# Fitting a minibinder to an allophanate hydrolase C-terminal domain-containing protein

The surface this binder covers has two parts: a helix carrying both hydrophobic and charged side chains, and neighbouring strands with accessible backbone. It belongs to a bacterial allophanate hydrolase C-terminal domain-containing protein, and the sequence shown may be just one domain of it.

Target sequence: MPLIFLNGSAMRGGPLNHLLHGAPFAGEAKTAPRYRFFSVGDRFPGLDPAADGGNSISGELFDVPMDVLREHLLPAEPPELELGAIELDDGRSVLSMVLRKPPTSYPELIDITRVGSWQKYREGAE

Starting binder, 65 residues: LSREGREELREQIEEARREIRDLRRELAREERSRNPDEEKIRRLKEQIEQFEKALAIFERMYYNQ

Modelled complex:
């Protein structure tokens, strides 16, 4: 059963959490300090490896069965994101959705790397 | 990379390889059916591509450490 790092709408309390179909929560986590983080069209976040200027990005881990990932979570992901892998700050490597390379048609990106949390960013918009 | 991180990465490599194999088998089955579902075929191909990208990333992390 793959361990998935979620950093946006599918986290606990988020509008898409139900797509996990009750997959077990496996804890809060942060990425290694080598990732940029963007708001994509101000609708969802996007994670991207950084050559420099990166940060640790906050998120949540879930034990998502492959059938749930394939049939429910991946089909709901926006076309700007793709399945990839990231490193956590504790050295683990896990699946995660990341920004797709290199788009010519992305909506506007807002660099929220310094904020480092989708929840924090959304709360600040209140 | 920590020892635990390397072991988890190896396990995820194995899981990704297994999923790609299962998806390719499912794709072949759908393509040979009497009434192939073109949307399902497109989705399966996209999923295979996504897992192949994840696998390549995992392998690069594992073998470049």

Nothing here has been measured; both structures and outcomes are computed predictions.

The binder meets the target with two helices. Each mutant is built on the current lead, the best design so far, and compared with it. The starting binder is the first lead.

## 1. E26D

Binder E26, in helix 1, forms a salt bridge with target R70. What happens when the acid is one carbon shorter?

Result: Predicted affinity is about the same, and the lead stays. The mutant cannot be placed reliably on the target, so the fate of the bridge is unknown.

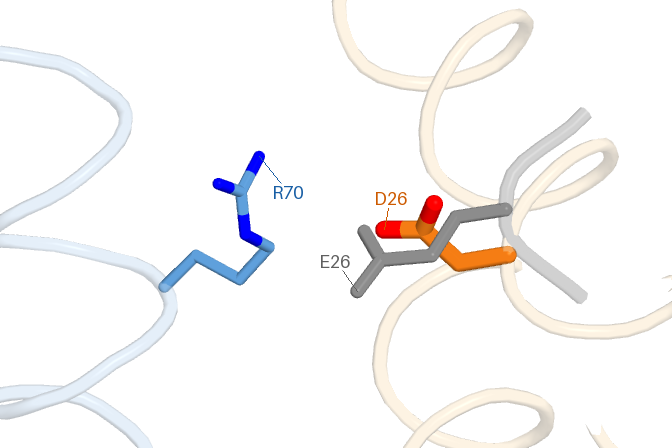
E26D beside target R70, with the old side chain gray, the new one orange and target residues blue. Dashes in these pictures mark polar contacts in a single prediction; only those that persist from model to model count as bonds in the text.

## 2. R43K/F51Y/F58G

In binder helix 2, R43 pairs with target E71, F51 rests on target M66 and L69, and F58 covers target A85, V94 and L95. How do lysine, tyrosine and glycine fare in their places?

Result: The mutant is a poorer predicted binder and is dropped. Its position on the target is uncertain. Glycine removes a ring and tends to loosen helices, but any of the three edits could contribute.

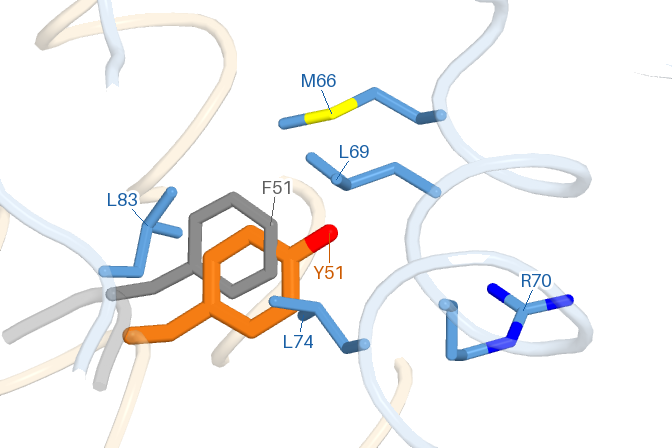
F51Y, one of the three edits, with target M66, L69, R70, L74 and L83.

## 3. F51Y

Binder F51 lies against M66 and L69 of the target helix. What does adding a hydroxyl to its ring do on its own?

Result: Predicted affinity falls, so F51 stays. No dependable structure shows why, though a hydroxyl among hydrophobic side chains may lose its water without finding a hydrogen-bond partner.

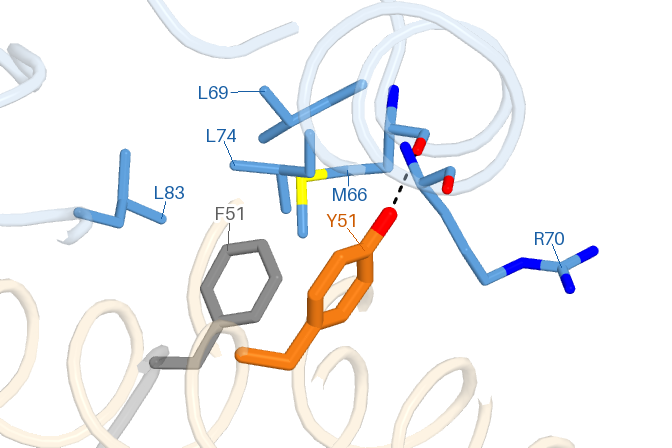
F51Y alone, among target M66, L69, R70, L74 and L83.

## 4. G5N

Binder G5, early in helix 1, only grazes target G91 and R92. Does giving it an asparagine side chain matter?

Result: Predicted affinity rises sharply, and this mutant becomes the current lead. N5 rests against target R92. The added contact probably helps, and replacing a flexible glycine may also steady the helix.

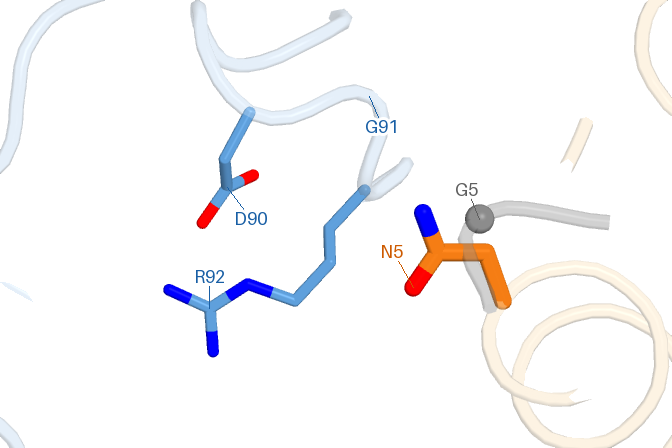
G5N next to target D90, G91 and R92.

## 5. F58A

In the current lead, binder F58 spreads over target strand residues A85, S93, V94 and L95. What follows from trimming it to alanine?

Result: This is a far poorer predicted binder, and F58 is retained. A58 hardly reaches target A85, while binder K53 and I57 lose their packing against target E82 and G84, respectively. The ring appears both to cover hydrophobic surface and to seat helix 2.

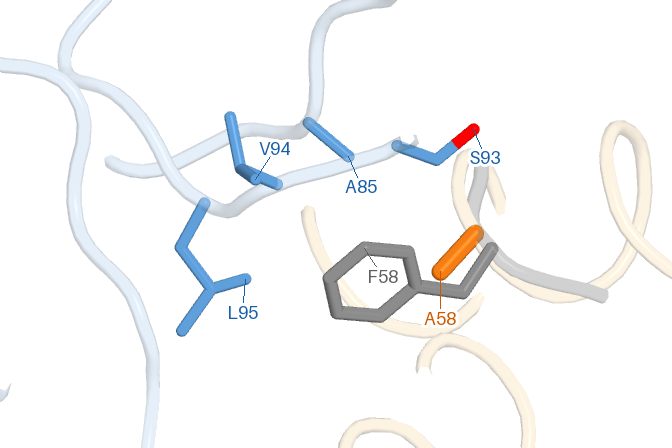
F58A facing target A85, S93, V94 and L95.

## 6. N5F/E15V/L23Y

Along binder helix 1, N5 touches target R92, E15 touches target M1 and M66, and L23 touches target R70. How does the interface respond to two aromatic rings and a valine?

Result: Predicted affinity falls, leaving the lead as it is. The binder sits differently: F5 meets target M66 and L95, V15 meets target R70, and Y23 has no lasting partner. The new hydrophobic surface may encourage a competing arrangement, but no single edit can be blamed.

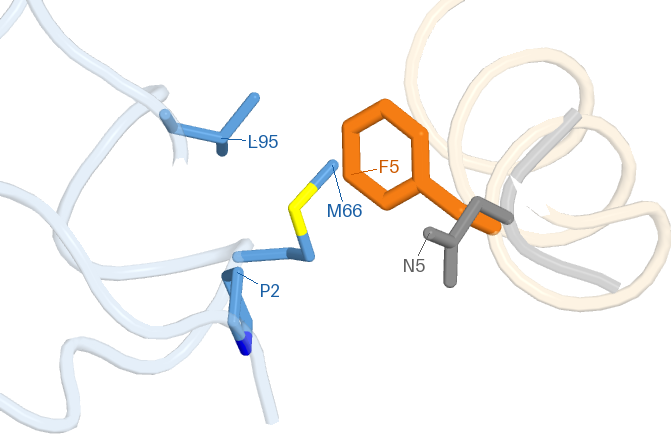
N5F with target P2, M66 and L95, the earlier binder superimposed on the mutant's pose.

## 7. M61W

Binder M61, late in helix 2, lies on target A85 and I86. What difference does a bulky tryptophan make?

Result: Predicted affinity holds level, and M61 stays. W61 keeps both contacts and adds target E87 and S93, while binder E26 gains a salt bridge to target R70. Touching more of the target does not necessarily improve a design.

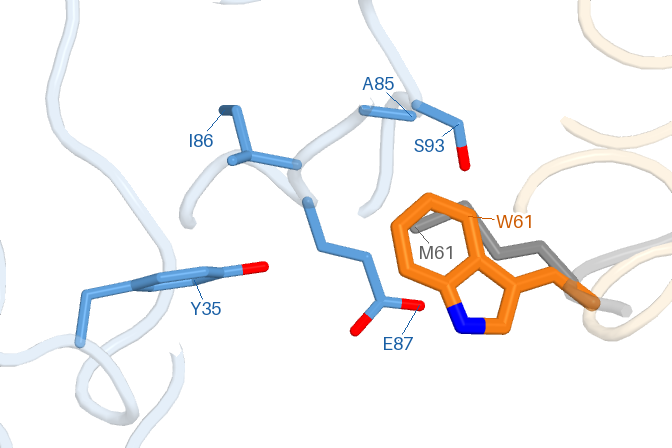
M61W with target Y35, A85, I86, E87 and S93.

## 8. I57D

Binder I57, in helix 2, sits against target strand residues G84 and A85. What happens when this hydrophobic residue becomes a short acid?

Result: The mutant is a far better predicted binder and takes the lead, carrying G5N/I57D. D57 still touches target A85 and now hydrogen-bonds to its backbone. Satisfying an exposed backbone group, which an isoleucine side chain cannot do, is the likely benefit. Binder K53 also loses both its salt bridge with target E82 and its closeness to the like-charged target R100, and binder Q47 stops packing against target R70.

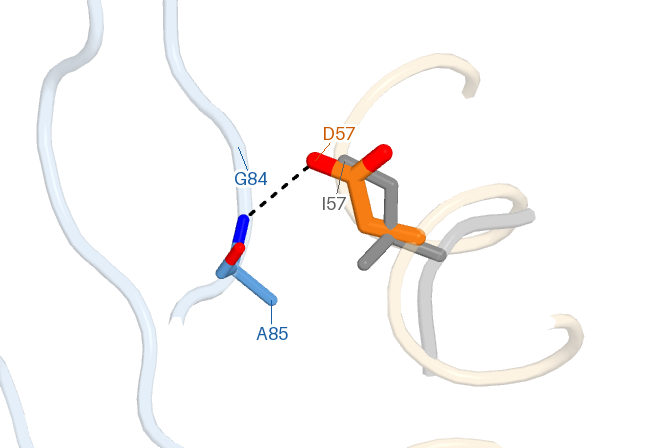
I57D beside target G84 and A85.

## 9. E19L

Binder E19, in helix 1, touches target M66 and R70 and forms a salt bridge with the latter. How does an uncharged leucine compare?

Result: There is little change in predicted affinity, and the edit is not kept. L19 contacts only target M66. Binder E15 lets go of target M66 and binder L23 of target R70, but binder Q47 gains packing and a hydrogen bond at that arginine, and binder N5 reaches target G91. These shifts may cancel out.

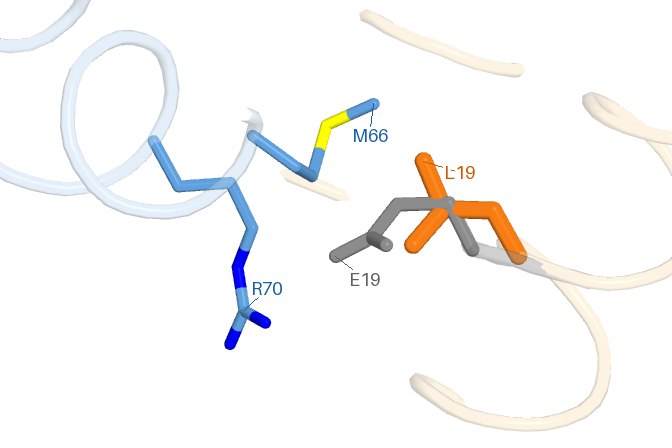
E19L with target M66 and R70.

## 10. L9I/A54V/M61K

Binder L9, in helix 1, touches target S93. In helix 2, A54 rests on target L83 and G84, and M61 on target A85, I86 and E87. What comes of two beta-branched residues and a lysine?

Result: Predicted affinity falls steeply, and all three edits are discarded. I9 keeps target S93, V54 adds target L95, and K61 pairs with target E87 and touches S93. Further salt bridges form, yet binder D57 loses its hold on target A85, and binder F58 loses target V94. Valine may wedge the helix away from the strands, although its effect is not isolated.

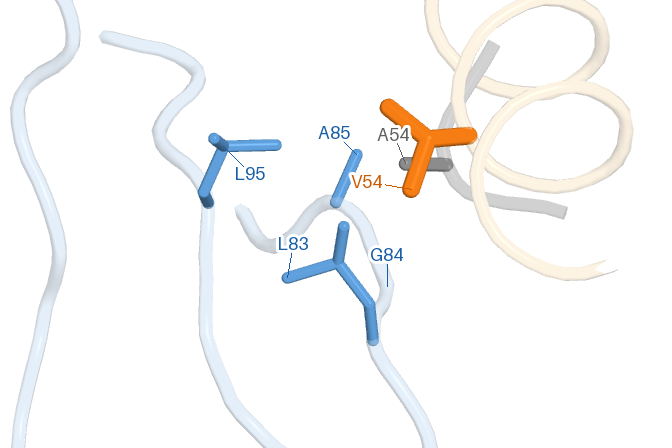
A54V against target L83, G84, A85 and L95.

## 11. Q12S/D22Y/Q50H

In binder helix 1, Q12 hydrogen-bonds to the backbone of target S93, and D22 has no regular partner. Q50, in helix 2, touches target L83. Where do serine, tyrosine and histidine take the design?

Result: Predicted affinity rises, and all three edits join the current lead. Y22 lies against target R70, while H50 contacts target L74, E82 and L83 and hydrogen-bonds to the L83 backbone. S12 gives up the S93 bond and just brushes target P2. Binder E15 gains target P2, while binder L9 and E19 lose some packing. The two new rings plausibly outweigh the losses, but the credit cannot be divided.

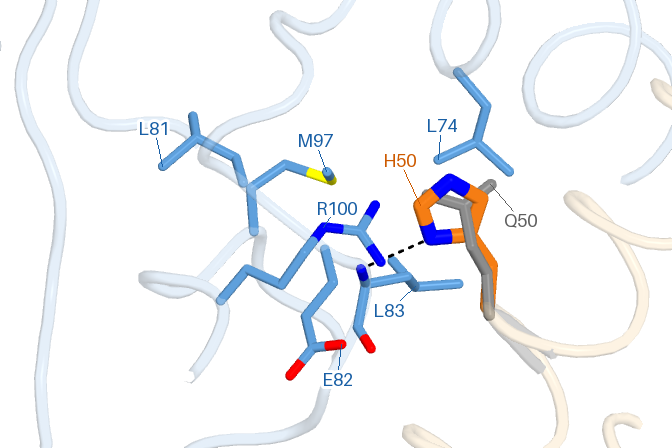
Q50H with target L74, L81, E82, L83, M97 and R100.

## 12. A54L

Binder A54 points its methyl group at target L83 and G84. What does a longer hydrophobic side chain do here?

Result: Leucine gives a poorer predicted binder, so alanine remains. L54 additionally reaches target A85 and L95, but binder F58 loses target V94, as it does in the mutant containing A54V. Extra bulk seems to disturb the seating of the ring one helical turn away.

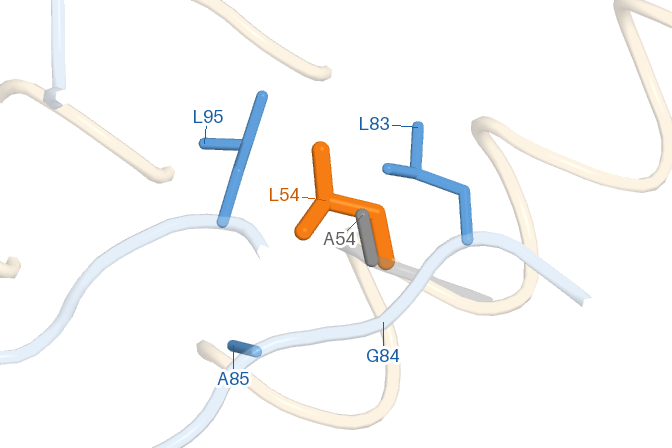
A54L with target L83, G84, A85 and L95.

## 13. M61I

In the current lead, binder M61 contacts target A85 and I86. Does a shorter, branched isoleucine change things?

Result: The two designs are comparable predicted binders, and the lead is unchanged. I61 touches target E87 instead, and binder D57 adds target G84. Together with M61W, this suggests that the position accepts varied hydrophobic shapes.

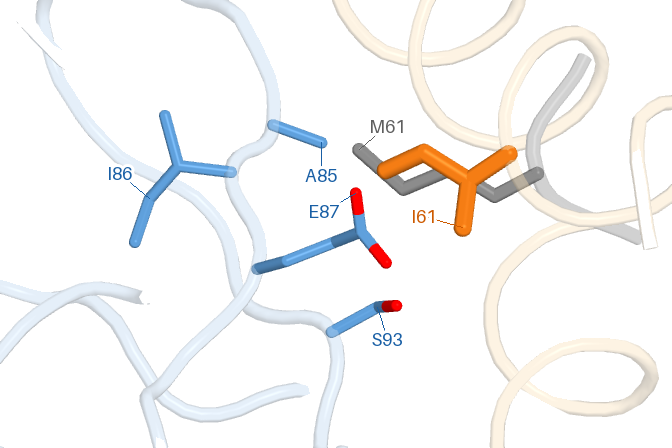
M61I near target A85, I86, E87 and S93.

## 14. N5T/Y22Q/H50L

Binder N5 leans on target R92, and Y22 on target R70. H50 touches target L74, E82 and L83 and bonds to the L83 backbone. How do threonine, glutamine and leucine compare?

Result: Predicted affinity falls, and the mutant is set aside. T5 only skims target G91, and Q22 target R70. L50 keeps target L74 and E82 but loses L83 and the hydrogen bond. Binder E19 regains packing on target R70 and binder K53 its bridge to target E82, apparently too little to offset three weakened sites.

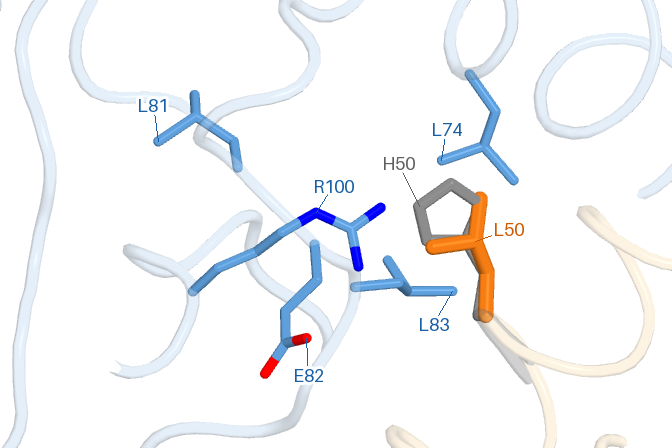
H50L with target L74, L81, E82, L83 and R100.

## 15. S12Y/E19H/D57V

Binder S12 is just within reach of target P2, E19 touches target M66 and pairs with R70, and D57 bonds to the backbone of target A85. What do tyrosine, histidine and valine bring?

Result: A much poorer predicted binder emerges, with no trustworthy placement, and the lead stands. Valine's side chain cannot make the backbone bond, which is a plausible cause, though the other two edits may share the blame.

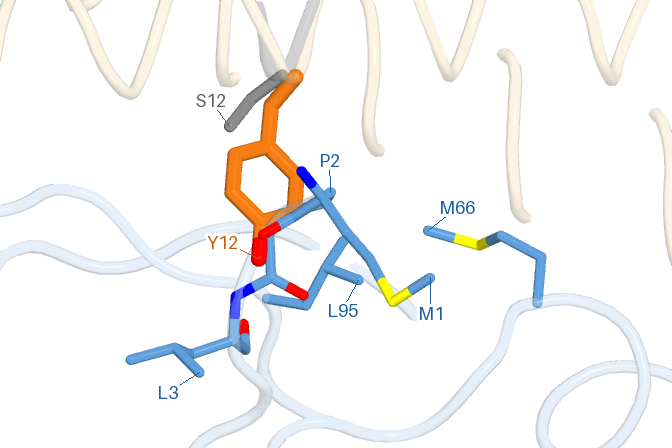
S12Y with target M1, P2, L3, M66 and L95, the mutant overlaid on the earlier design's pose.

## 16. Y22L/F51I/F58K

Binder Y22 contacts target R70. F51 now nestles among target M66, L69, R70, L74 and L83, and F58 covers target A85, S93, V94 and L95. What if these rings become leucine, isoleucine and lysine?

Result: Predicted affinity falls a long way, and none of the edits is kept. The binder shifts position, leaving L22 and I51 without stable contacts and K58 only skirting target E82 through A85. Loss of aromatic packing is the likely cause, with each edit's share unknown.

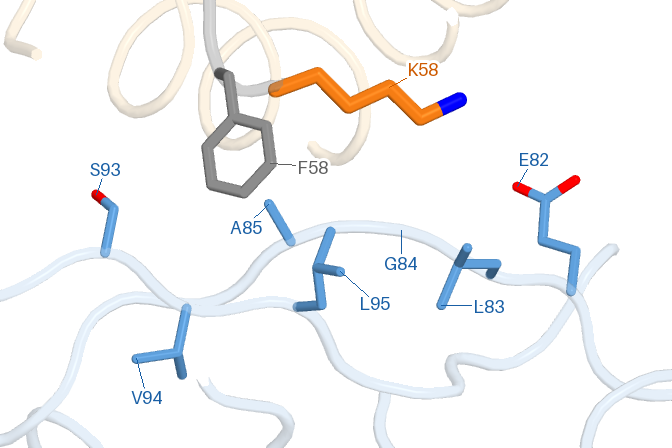
F58K with target E82, L83, G84, A85, S93, V94 and L95.

## 17. E4R

Binder E4, near the start of helix 1, makes no consistent contact with the target. What does reversing its charge do?

Result: Predicted affinity barely moves, and E4 stays. R4 finds no partner either, which probably explains the indifference.

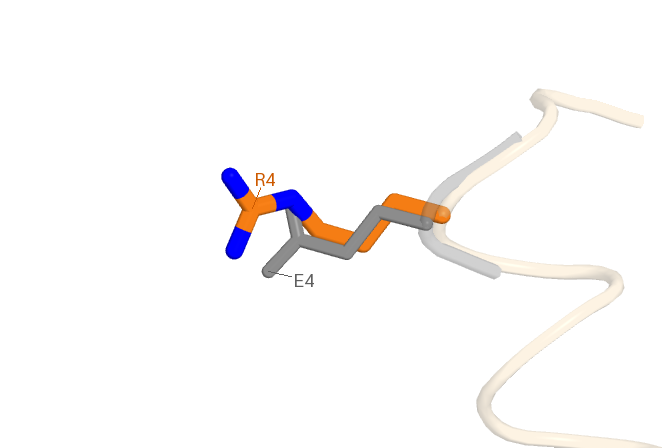
E4R, with no target residue close enough to draw.

## 18. E46D

Binder E46, in helix 2, lightly touches target loop residue R100. How does a shorter acid fare?

Result: The mutant is neither a better nor a poorer predicted binder, and is not adopted. D46 has no persistent target contact, suggesting that the original touch contributes little.

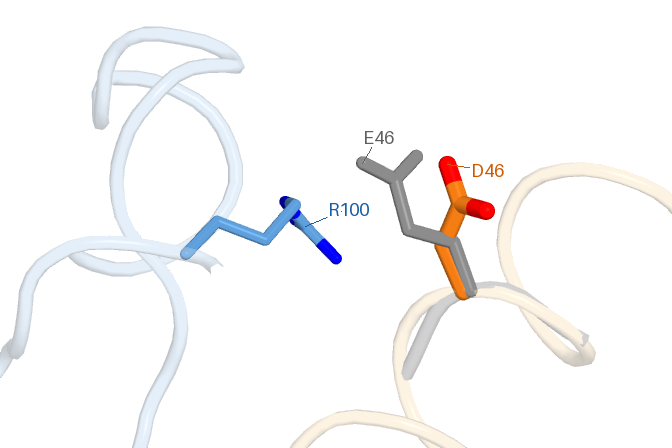
E46D and target R100.

## 19. A54E

Binder A54 faces target L83 and G84. What happens with a glutamate there?

Result: There is a large fall in predicted affinity, and A54 is kept. The complex cannot be modelled with confidence, but glutamate probably brings both excess bulk and an unpaired charge into a tight space.

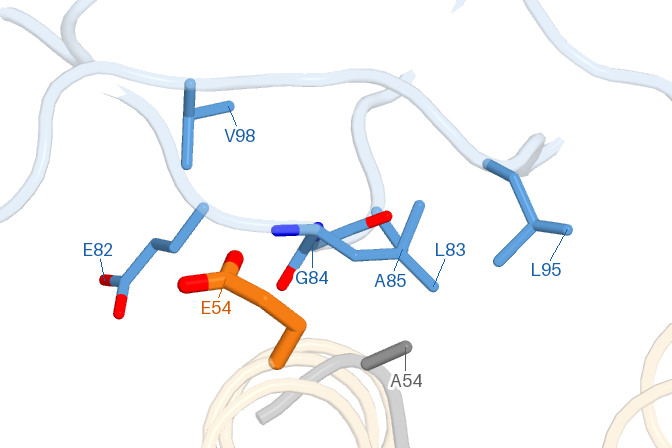
A54E with target E82, L83, G84, A85, L95 and V98, the mutant overlaid on the earlier design's pose.

## What this target wants from a binder

The best design overall is mutant 11, which carries G5N/Q12S/D22Y/Q50H/I57D. It is a far better predicted binder than the start, and its interface is modelled with confidence.

Final binder: LSRENREELRESIEEARREIRYLRRELAREERSRNPDEEKIRRLKEQIEHFEKALADFERMYYNQ

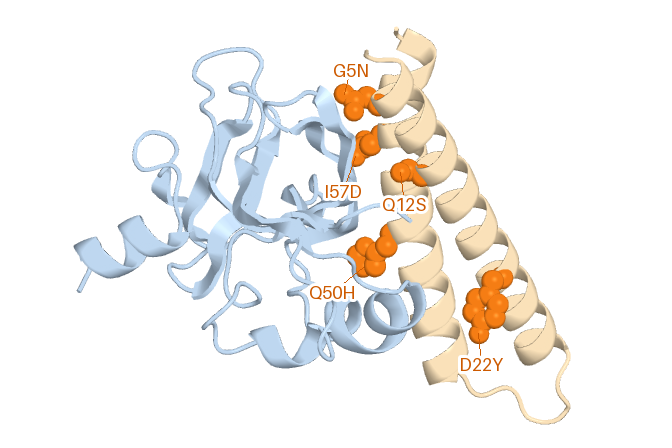
The final complex, with the target pale blue, the binder pale orange and side chains that differ from the start as orange spheres.

The predictions favor a hydrophobic core on binder helix 2: phenylalanine at 51 against the target helix, phenylalanine at 58 over the strands, and a small alanine at 54 between them. Beside this core, they favor polar side chains that bond to the target's backbone, with D57 reaching target A85 and H50 reaching target L83. On helix 1, they favor side chains that lie against the target's arginines, N5 on R92 and Y22 on R70. N5 and D57 are each supported by a single edit, whereas H50 and Y22 are tested only in combinations.

Binder positions 4, 19, 26, 46 and 61 tolerate the single edits tried without a predicted gain. The changes to avoid are bulk or charge at 54, a hydroxyl on the ring at 51, and removal of the ring at 58. In these predictions, extra salt bridges do not make up for disturbed packing and lost bonds to the target's backbone.